Mutating a nanobody against a monooxygenase

Target monooxygenase: MYGLTVRWSLADAPADVEEQLRNYVHDTSLARFTGMPGLRFKTWRMRPGEWFEGTYVFATARARDDFAADFAAKAADSPGSRIIGAPPAHQETFEVVAVAEGGEGFSAGPGPALAPSDDHEH

Starting nanobody, numbered sequentially along the chain: QVQLVESGGSLVQPGGSLRLSCAASGRTSSLYEMGWFRQAPGKEREFVAAIRLSGGKTNYADSAKGRFTLSRDNTKNTVYLQMNSLKPDDTAVYYCAAKGLENYDTSLDAFDYWGQGTQVTVSS

Co-folded model of the target and the binder:
């Protein structure tokens, strides 16, 4: 499997950036990547005040490389960059040597199973 | 998915002031920028002012600089246009507009959502 990570610094970001990122991820970005062809899974990760990151695992090198090239061409105007006020600090490709599913299994975001919030209600 | 509702348009005398409001509802967390455009009779719609919903950076047309101030509430769902020192040339329908985070078109009028407009008339 074929990995991509994109990381932004939050050091100089607006004071409310973490809330804006959580809202954007939950209301919009989660749905965009759910069921995306060529993608195995994505995690959005954050250490408040320090960094925000998207980590992608693709099924093929071509799917990863095509996504990475398209993202790089548009990086400064990407939603993450627009919320944070800066382009990504790092964009890295890597090999995914293995993925193990633990005893609790994988769980998609709250939308697919339970909540009307898939429709992004207020 | 986003609805915009303007208010505050009125008849005022030259030199007067007005405050326009635009309330956004729906999927507002997907918005990057909100702003105001205006269209006078027989003229093309023109940019007035815009504010980034993250960080609050503003941009003003030359005709608005020094007279108009764009601001937002703490929830970022409402923007205000404070218009001072109004002139007859400011007479127009004022439209609220919003641009989504995933809209990569950088053109000045490439906004995704539009309100119905509010009439501002400056006349003695």
């Amino acid at each position: 499997m074929y990995g991509l990570t994109v990381r932004w610094s939050l050091a100089d970001a607006p004071a409310d950036v973490e809330e804006q990122l959580r809202n954007y991820v939950h209301d919009t970005s989660l749905a965009r990547f759910t069921g995306m062809p060529g993608l195995r899974f994505k995690t959005w990760r954050m250490r408040p005040g320090e960094w925000f990151e998207g980590t992608y695992v693709f099924a093929t090198a071509r799917a990863r490389d095509d996504f990475a090239a398209d993202f790089a061409a548009k990086a400064a105007d990407s939603p993450g960059s627009r919320i944070i006020g800066a382009p990504p600090a790092h964009q890295e490709t890597f090999e995914v040597v293995a993925v193990a599913e633990g005893g609790e299994g994988f769980s998609a975001g709250p939308g697919p199973a339970l909540a009307p919030s898939d429709d992004h209600e207020h | 998915q986003v609805q915009l509702v303007e208010s505050g348009g009125s008849l005022v005398q030259p030199g007067g002031s007005l405050r326009l409001s635009c309330a956004a509802s729906g999927r507002t967390s997907s918005l990057y920028e909100m702003g105001w455009f205006r269209q006078a009779p027989g003229k093309e719609r023109e940019f007035v002012a815009a504010i980034r919903l993250s960080g609050g950076k503003t941009n003003y047309a030359d005709s608005a600089k020094g007279r108009f101030t764009l601001s937002r509430d703490n929830t970022k769902n409402t923007v205000y246009l404070q218009m001072n020192s109004l002139k007859p040339d400011d007479t127009a329908v004022y439209y609220c507009a919003a641009k989504g985070l995933e809209n990569y078109d950088t053109s000045l009028d490439a906004f995704d959502y539009w309100g119905q407009g509010t009439q501002v008339t400056v006349s003695s």

All structures and effects on binding here are computed rather than measured, and may be mistaken.

1. Problem: How does the starting nanobody respond to Ser54→Asp + Thr106→Phe, in CDR2 and CDR3? Solution: The pair is predicted to be harmful. Ser54 hydrogen-bonds to target Gln20 and the backbone of target Ile83, while Thr106 only grazes target Asp77. The variant cannot be placed reliably, but a charge at 54 may suit that snug site poorly.

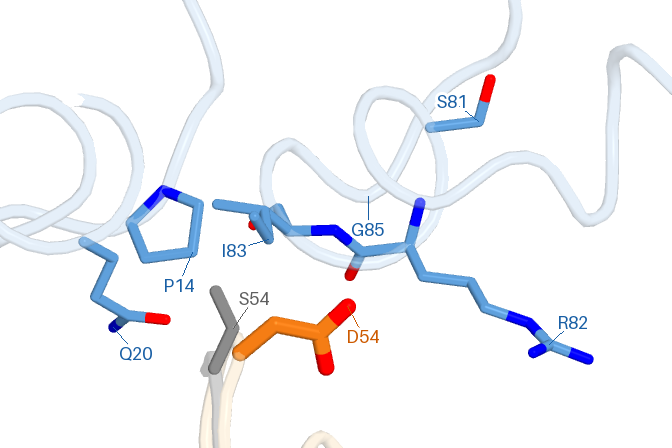
Ser54→Asp overlaid on the earlier pose near target Gln20 and Ile83, with the old side chain gray, the new orange and target residues blue. Here and below, any dashes link polar atoms that lie close in one sampled model; the discussion ignores those that don't recur across predictions.

2. Problem: What does Gly55→Val do in CDR2? Solution: It is predicted to be very helpful, and becomes the running best. Gly55 brushes only target Pro14, whereas valine also reaches target Arg82, Ile83 and Gly85. These light contacts hardly explain so large a gain; valine may fill a gap or stiffen the loop.

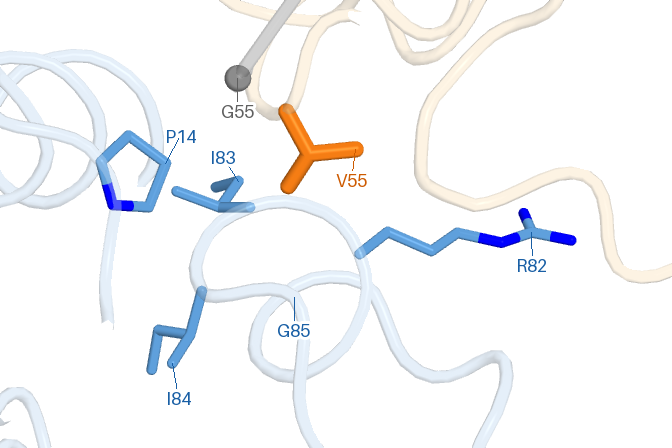
Gly55→Val beside target Pro14, Arg82, Ile83 and Gly85.

3. Problem: What follows from Tyr32→Val + Tyr104→Asp, in CDR1 and CDR3? Solution: The predicted effect is very harmful. Binder Tyr32 rests against target Arg82, and Tyr104 against target Lys74, Asp77 and Ser78. No dependable complex emerges without the two rings, perhaps because packing is lost or target Asp77 repels the new aspartate.

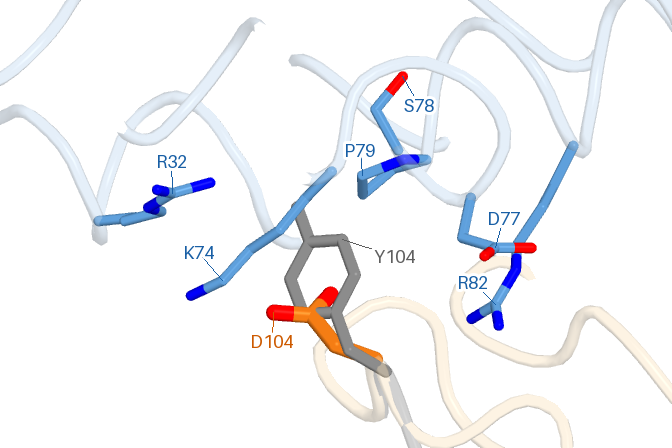
Tyr104→Asp overlaid on the earlier pose near target Lys74, Asp77 and Ser78.

4. Problem: How does Ser29→Asn + Glu102→Asp, in CDR1 and CDR3, fare? Solution: This variant is predicted to be very harmful. Asn29 keeps serine's contacts with target Asn23 and Asp27, but Asp102 loses glutamate's hydrogen bond to target Tyr24 and salt bridge to target Arg32. Aspartate, one carbon shorter, probably cannot reach. Binder Arg27 also stops packing against target Asp27, so either mutation may contribute.

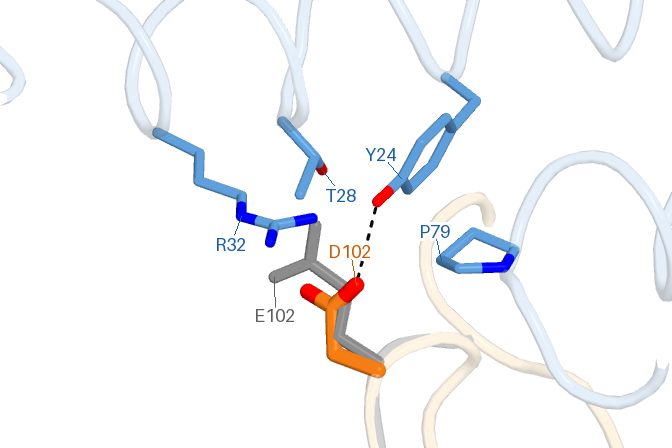
Glu102→Asp with target Tyr24, Thr28, Arg32 and Pro79.

5. Problem: What comes of Arg27→Met + Ser30→Asn, both in CDR1? Solution: The pair is predicted to be helpful, and joins Val55 in the running best. Met27 lies against target Asp27, as arginine does, and Asn30 adds a faint contact with target Tyr24. Elsewhere, binder Ser29 gains packing with target Asp27, and framework Lys76 regains a salt bridge to target Asp16, suggesting a subtle resettling of the interface.

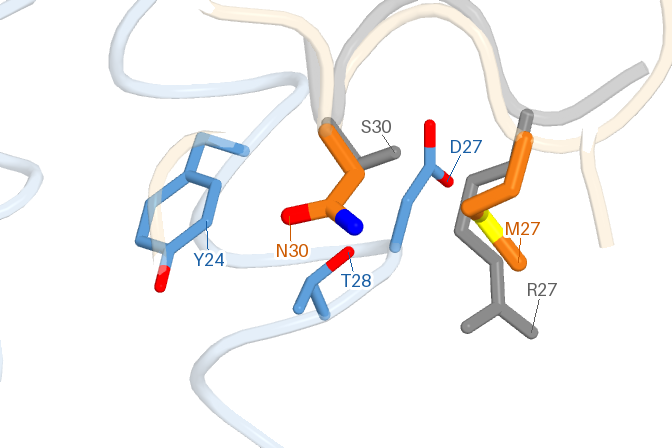
Arg27→Met + Ser30→Asn near target Tyr24, Asp27 and Thr28.

6. Problem: How does Tyr32→Ile + Tyr104→Phe compare with the running best? Solution: It is predicted to be very harmful, leaving the binding mode uncertain. Isoleucine removes the flat ring against target Arg82, and phenylalanine removes the hydroxyl from the ring beside target Lys74, Asp77 and Ser78. Either loss could be responsible.

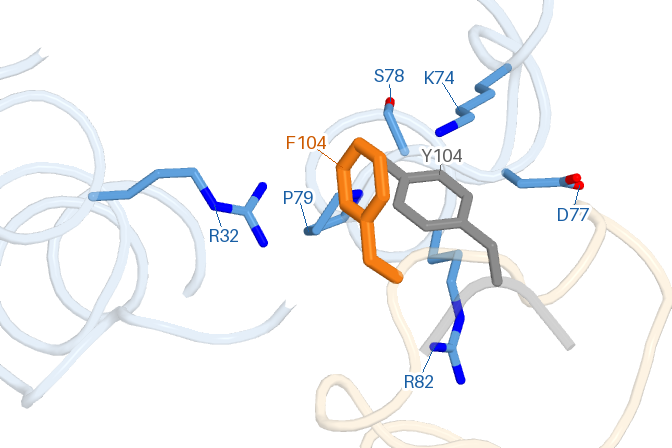
Tyr104→Phe beside target Lys74, Asp77 and Ser78.

7. Problem: What is the effect of Ser29→Ile + Leu101→Ala, in CDR1 and CDR3? Solution: A very harmful one is predicted, with no trustworthy placement. Leu101 nestles among target Tyr24, Pro79, Arg82 and Ile83, a largely hydrophobic patch that alanine is probably too small to fill. Isoleucine also cannot supply Ser29's hydrogen bond to target Asp27.

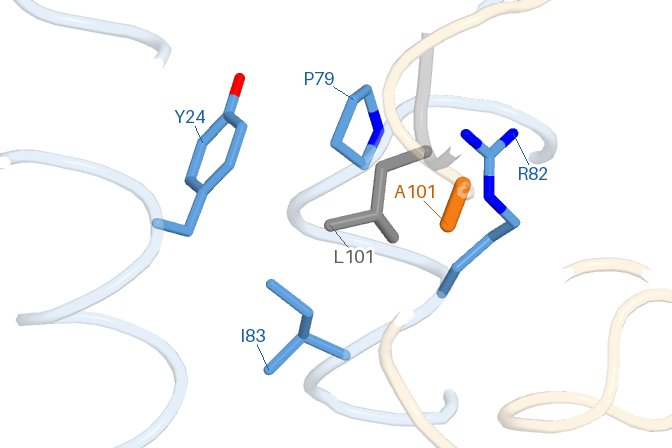
Leu101→Ala among target Tyr24, Pro79, Arg82 and Ile83.

8. Problem: What happens with Asn103→Tyr + Tyr104→Gln, neighbors in CDR3? Solution: Together they are predicted to be very harmful, and the new contacts are unresolved. Asn103 hydrogen-bonds to target Arg82 through its own backbone, which a bulky replacement might shift. Flexible glutamine may also cover target Lys74, Asp77 and Ser78 less well than a ring.

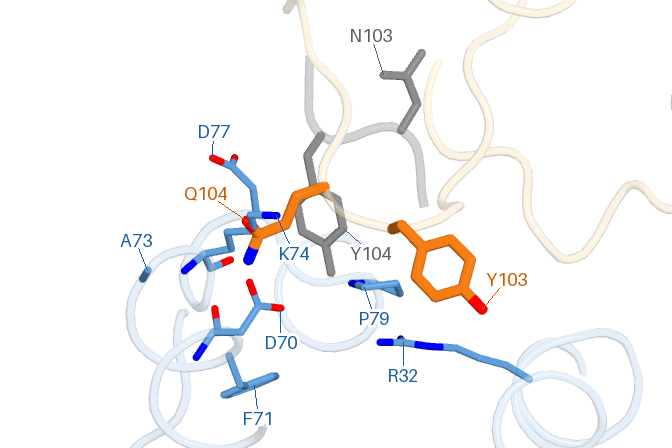
Asn103→Tyr + Tyr104→Gln overlaid on the earlier pose near target Lys74 and Asp77.

9. Problem: How does CDR3 take Leu101→Arg + Tyr104→Phe? Solution: The change is predicted to be very harmful, and yields no convincing complex. Arginine would bring a positive charge into leucine's hydrophobic site beside target Arg82, a plausible source of repulsion. The missing hydroxyl at binder position 104 may matter too.

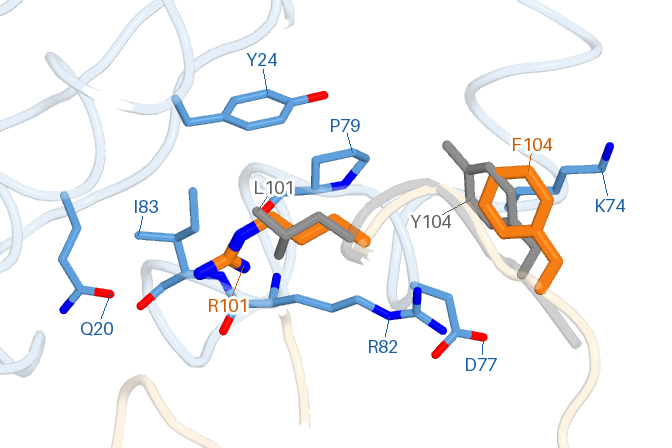
Leu101→Arg + Tyr104→Phe overlaid on the earlier pose near target Tyr24, Asp77 and Arg82.

10. Problem: What does Ser29→Trp do alone in CDR1? Solution: This mutation is predicted to be very harmful. Serine fits against target Asn23 and Asp27, hydrogen-bonding to the latter. The variant has no reliable placement, but tryptophan is probably too large here and unable to reproduce that bond.

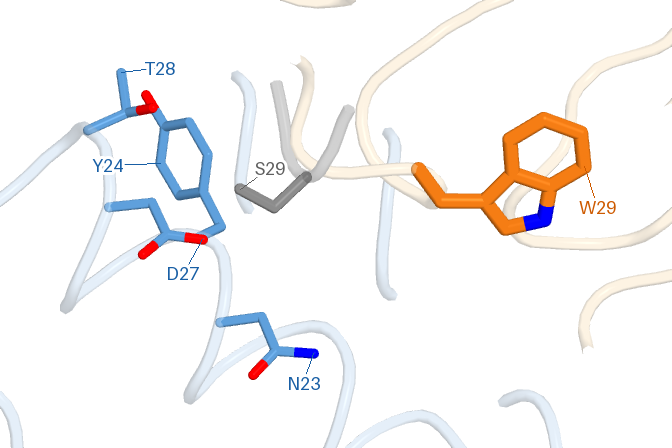
Ser29→Trp overlaid on the earlier pose near target Asn23 and Asp27.

11. Problem: Where does Tyr32→Ile + Glu102→Ile, in CDR1 and CDR3, lead? Solution: The combination is predicted to be very harmful, with no settled binding mode. A nonpolar side chain at 102 can form neither the hydrogen bond to target Tyr24 nor the salt bridge to target Arg32. The binder's ring against target Arg82 also disappears, so the causes cannot be separated.

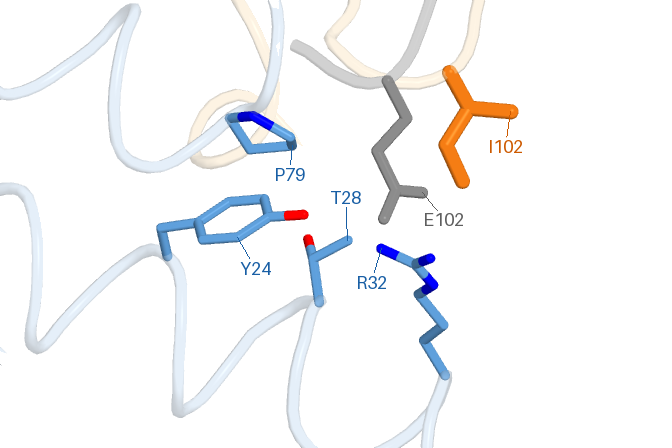
Glu102→Ile overlaid on the earlier pose near target Tyr24 and Arg32.

12. Problem: How does Ser29→Ala fare in CDR1? Solution: It is predicted to be very harmful, and the complex becomes uncertain. Alanine is small but lacks the hydroxyl that bonds to target Asp27. With the tryptophan result, this suggests that the site needs a compact hydrogen-bond donor, and that small size alone is insufficient.

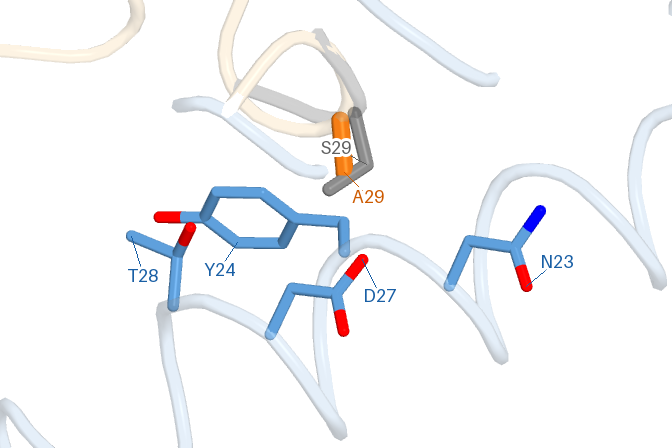
Ser29→Ala overlaid on the earlier pose near target Asn23 and Asp27.

13. Problem: What results from Asn30→Phe + Ser54→Pro, in CDR1 and CDR2? Solution: These mutations are predicted to be very harmful together, with no dependable fit. Asn30 only skims target Tyr24 and Thr28, whereas Ser54 hydrogen-bonds to target Gln20 and Ile83. Proline has no hydrogen-bond donor and may distort CDR2, though phenylalanine's bulk could also interfere.

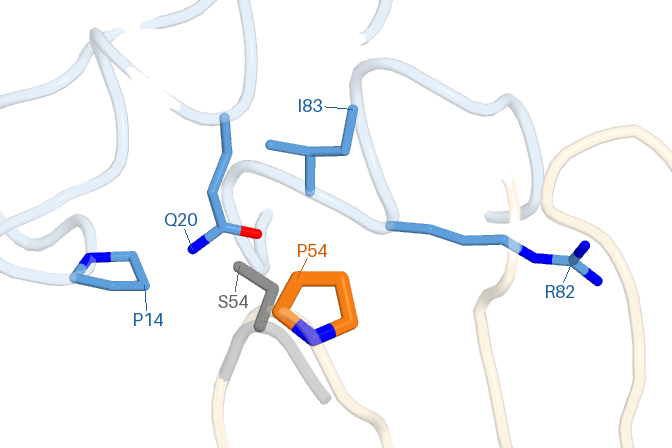
Ser54→Pro beside target Gln20 and Ile83.

14. Problem: What follows from Tyr32→Phe + Gly100→Arg, in CDR1 and CDR3? Solution: Predicted to be helpful, the pair enters the running best. Phe32 preserves the packing against target Arg82, suggesting that the hydroxyl is dispensable. Arg100, like glycine, only grazes that same residue. The contacts do not explain the gain or show which mutation provides it.

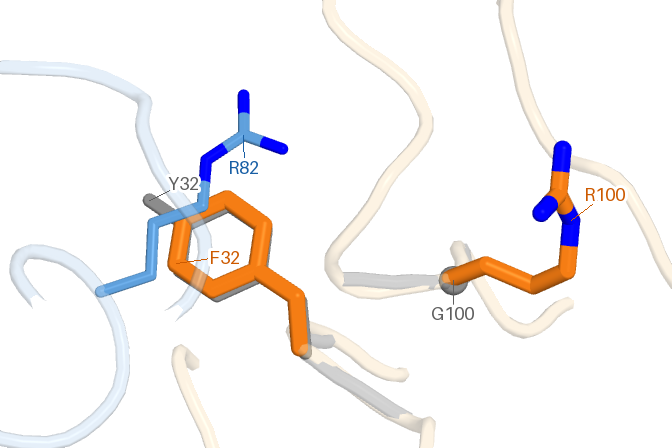
Tyr32→Phe + Gly100→Arg around target Arg82.

15. Problem: How does Ser29→Val + Tyr104→Trp compare with the running best? Solution: It is predicted to be very harmful, and cannot be positioned with confidence. Valine, like alanine, lacks the hydroxyl for target Asp27, which may be explanation enough. Tryptophan's larger ring might also crowd target Lys74, Asp77 and Ser78.

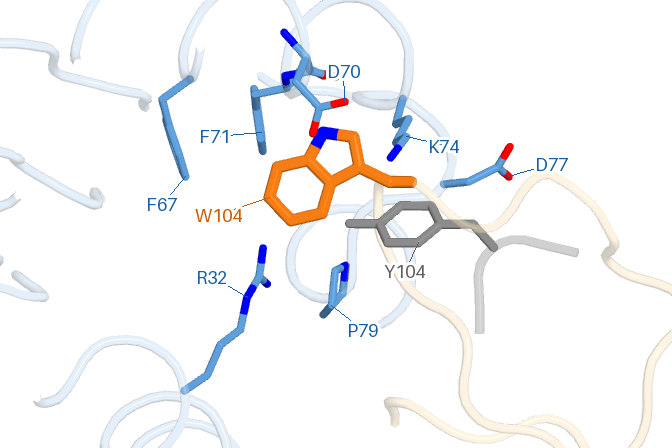
Tyr104→Trp overlaid on the earlier pose near target Lys74 and Asp77.

16. Problem: What does Asn30→Tyr + Phe32→Tyr do in CDR1? Solution: The predicted effect is very harmful. Tyr30 packs against target Thr28, which asparagine merely brushes, and the restored Tyr32 still lies against target Arg82. These contacts leave the loss unexplained, although a large ring at binder position 30 might strain the loop.

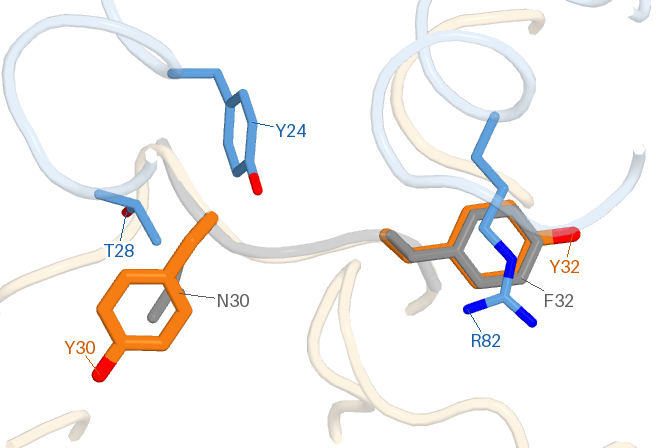
Asn30→Tyr + Phe32→Tyr with target Tyr24, Thr28 and Arg82.

17. Problem: What comes of Ser54→Lys + Leu101→Val, in CDR2 and CDR3? Solution: This variant is predicted to be very harmful, with no clear bound arrangement. Lysine is probably too long for serine's place by target Gln20 and Ile83. Valine remains hydrophobic but may fall short of leucine's reach toward target Tyr24 and Pro79.

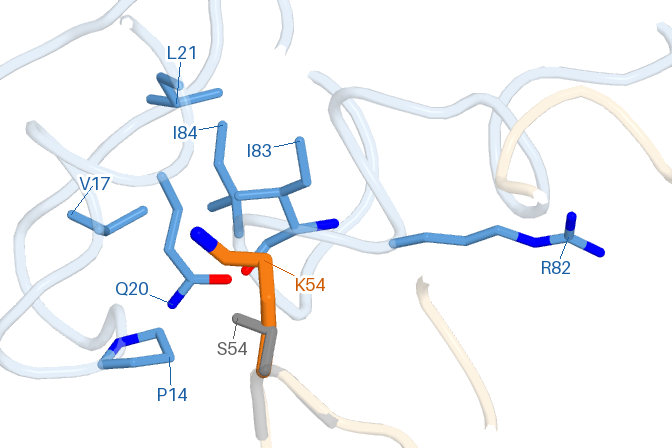
Ser54→Lys overlaid on the earlier pose near target Gln20 and Ile83.

18. Problem: How does the nanobody respond to Phe32→Asn + Asn103→Arg, in CDR1 and CDR3? Solution: The pair is predicted to be very harmful. Both original residues engage target Arg82, Phe32 by packing and Asn103 through its backbone. The new contacts are uncertain, but removing a ring and adding a like charge could each disturb that arrangement.

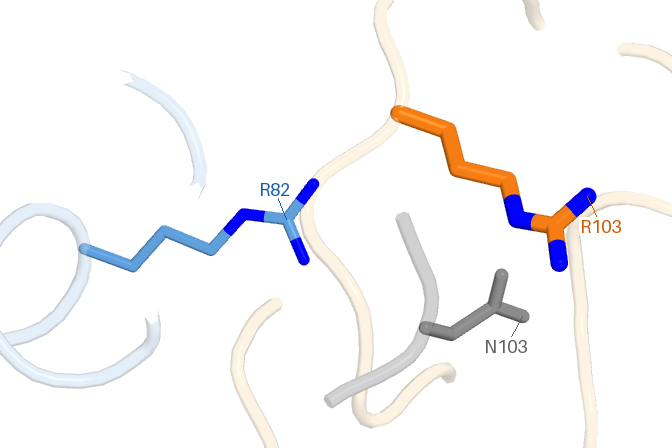
Asn103→Arg overlaid on the earlier pose near target Arg82.

The best design overall carries Arg27→Met + Ser30→Asn + Tyr32→Phe + Gly55→Val + Gly100→Arg and is predicted to be far better than the start: QVQLVESGGSLVQPGGSLRLSCAASGMTSNLFEMGWFRQAPGKEREFVAAIRLSVGKTNYADSAKGRFTLSRDNTKNTVYLQMNSLKPDDTAVYYCAAKRLENYDTSLDAFDYWGQGTQVTVSS

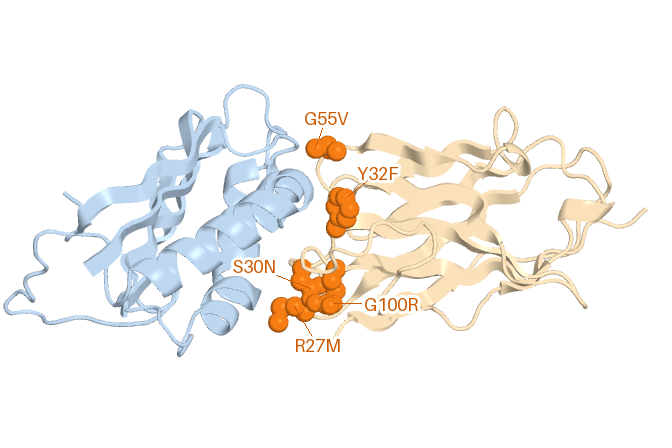
The final complex, with the target pale blue, the binder pale orange and side chains that differ from the start as orange spheres.

Against this target, the predictions favor small hydrogen-bonding side chains at two binder positions: Ser29 for target Asp27, and Ser54 for target Gln20 and Ile83. They favor hydrophobic Val55, which in the final model rests against target Pro14, and Leu101 in the patch around target Tyr24, Pro79 and Ile83. The preferred design also offers target Arg82 an aromatic ring at 32 and backbone hydrogen bonds from 101 and 103. Glu102 reaches target Tyr24, though its salt bridge is absent from the final model, and Tyr104 covers target Lys74, Asp77 and Ser78. Met27 and Lys76 meet target Asp27 and Asp16, respectively.

The predictions disfavor replacing binder Ser29, removing the ring at 32, placing large rings at 30, putting charge or proline at 54, shrinking or charging Leu101, and the substitutions tried at 102 to 104. Only positions 29 and 55 are tested alone, so the other preferences are inferred from paired mutations and modelled contacts.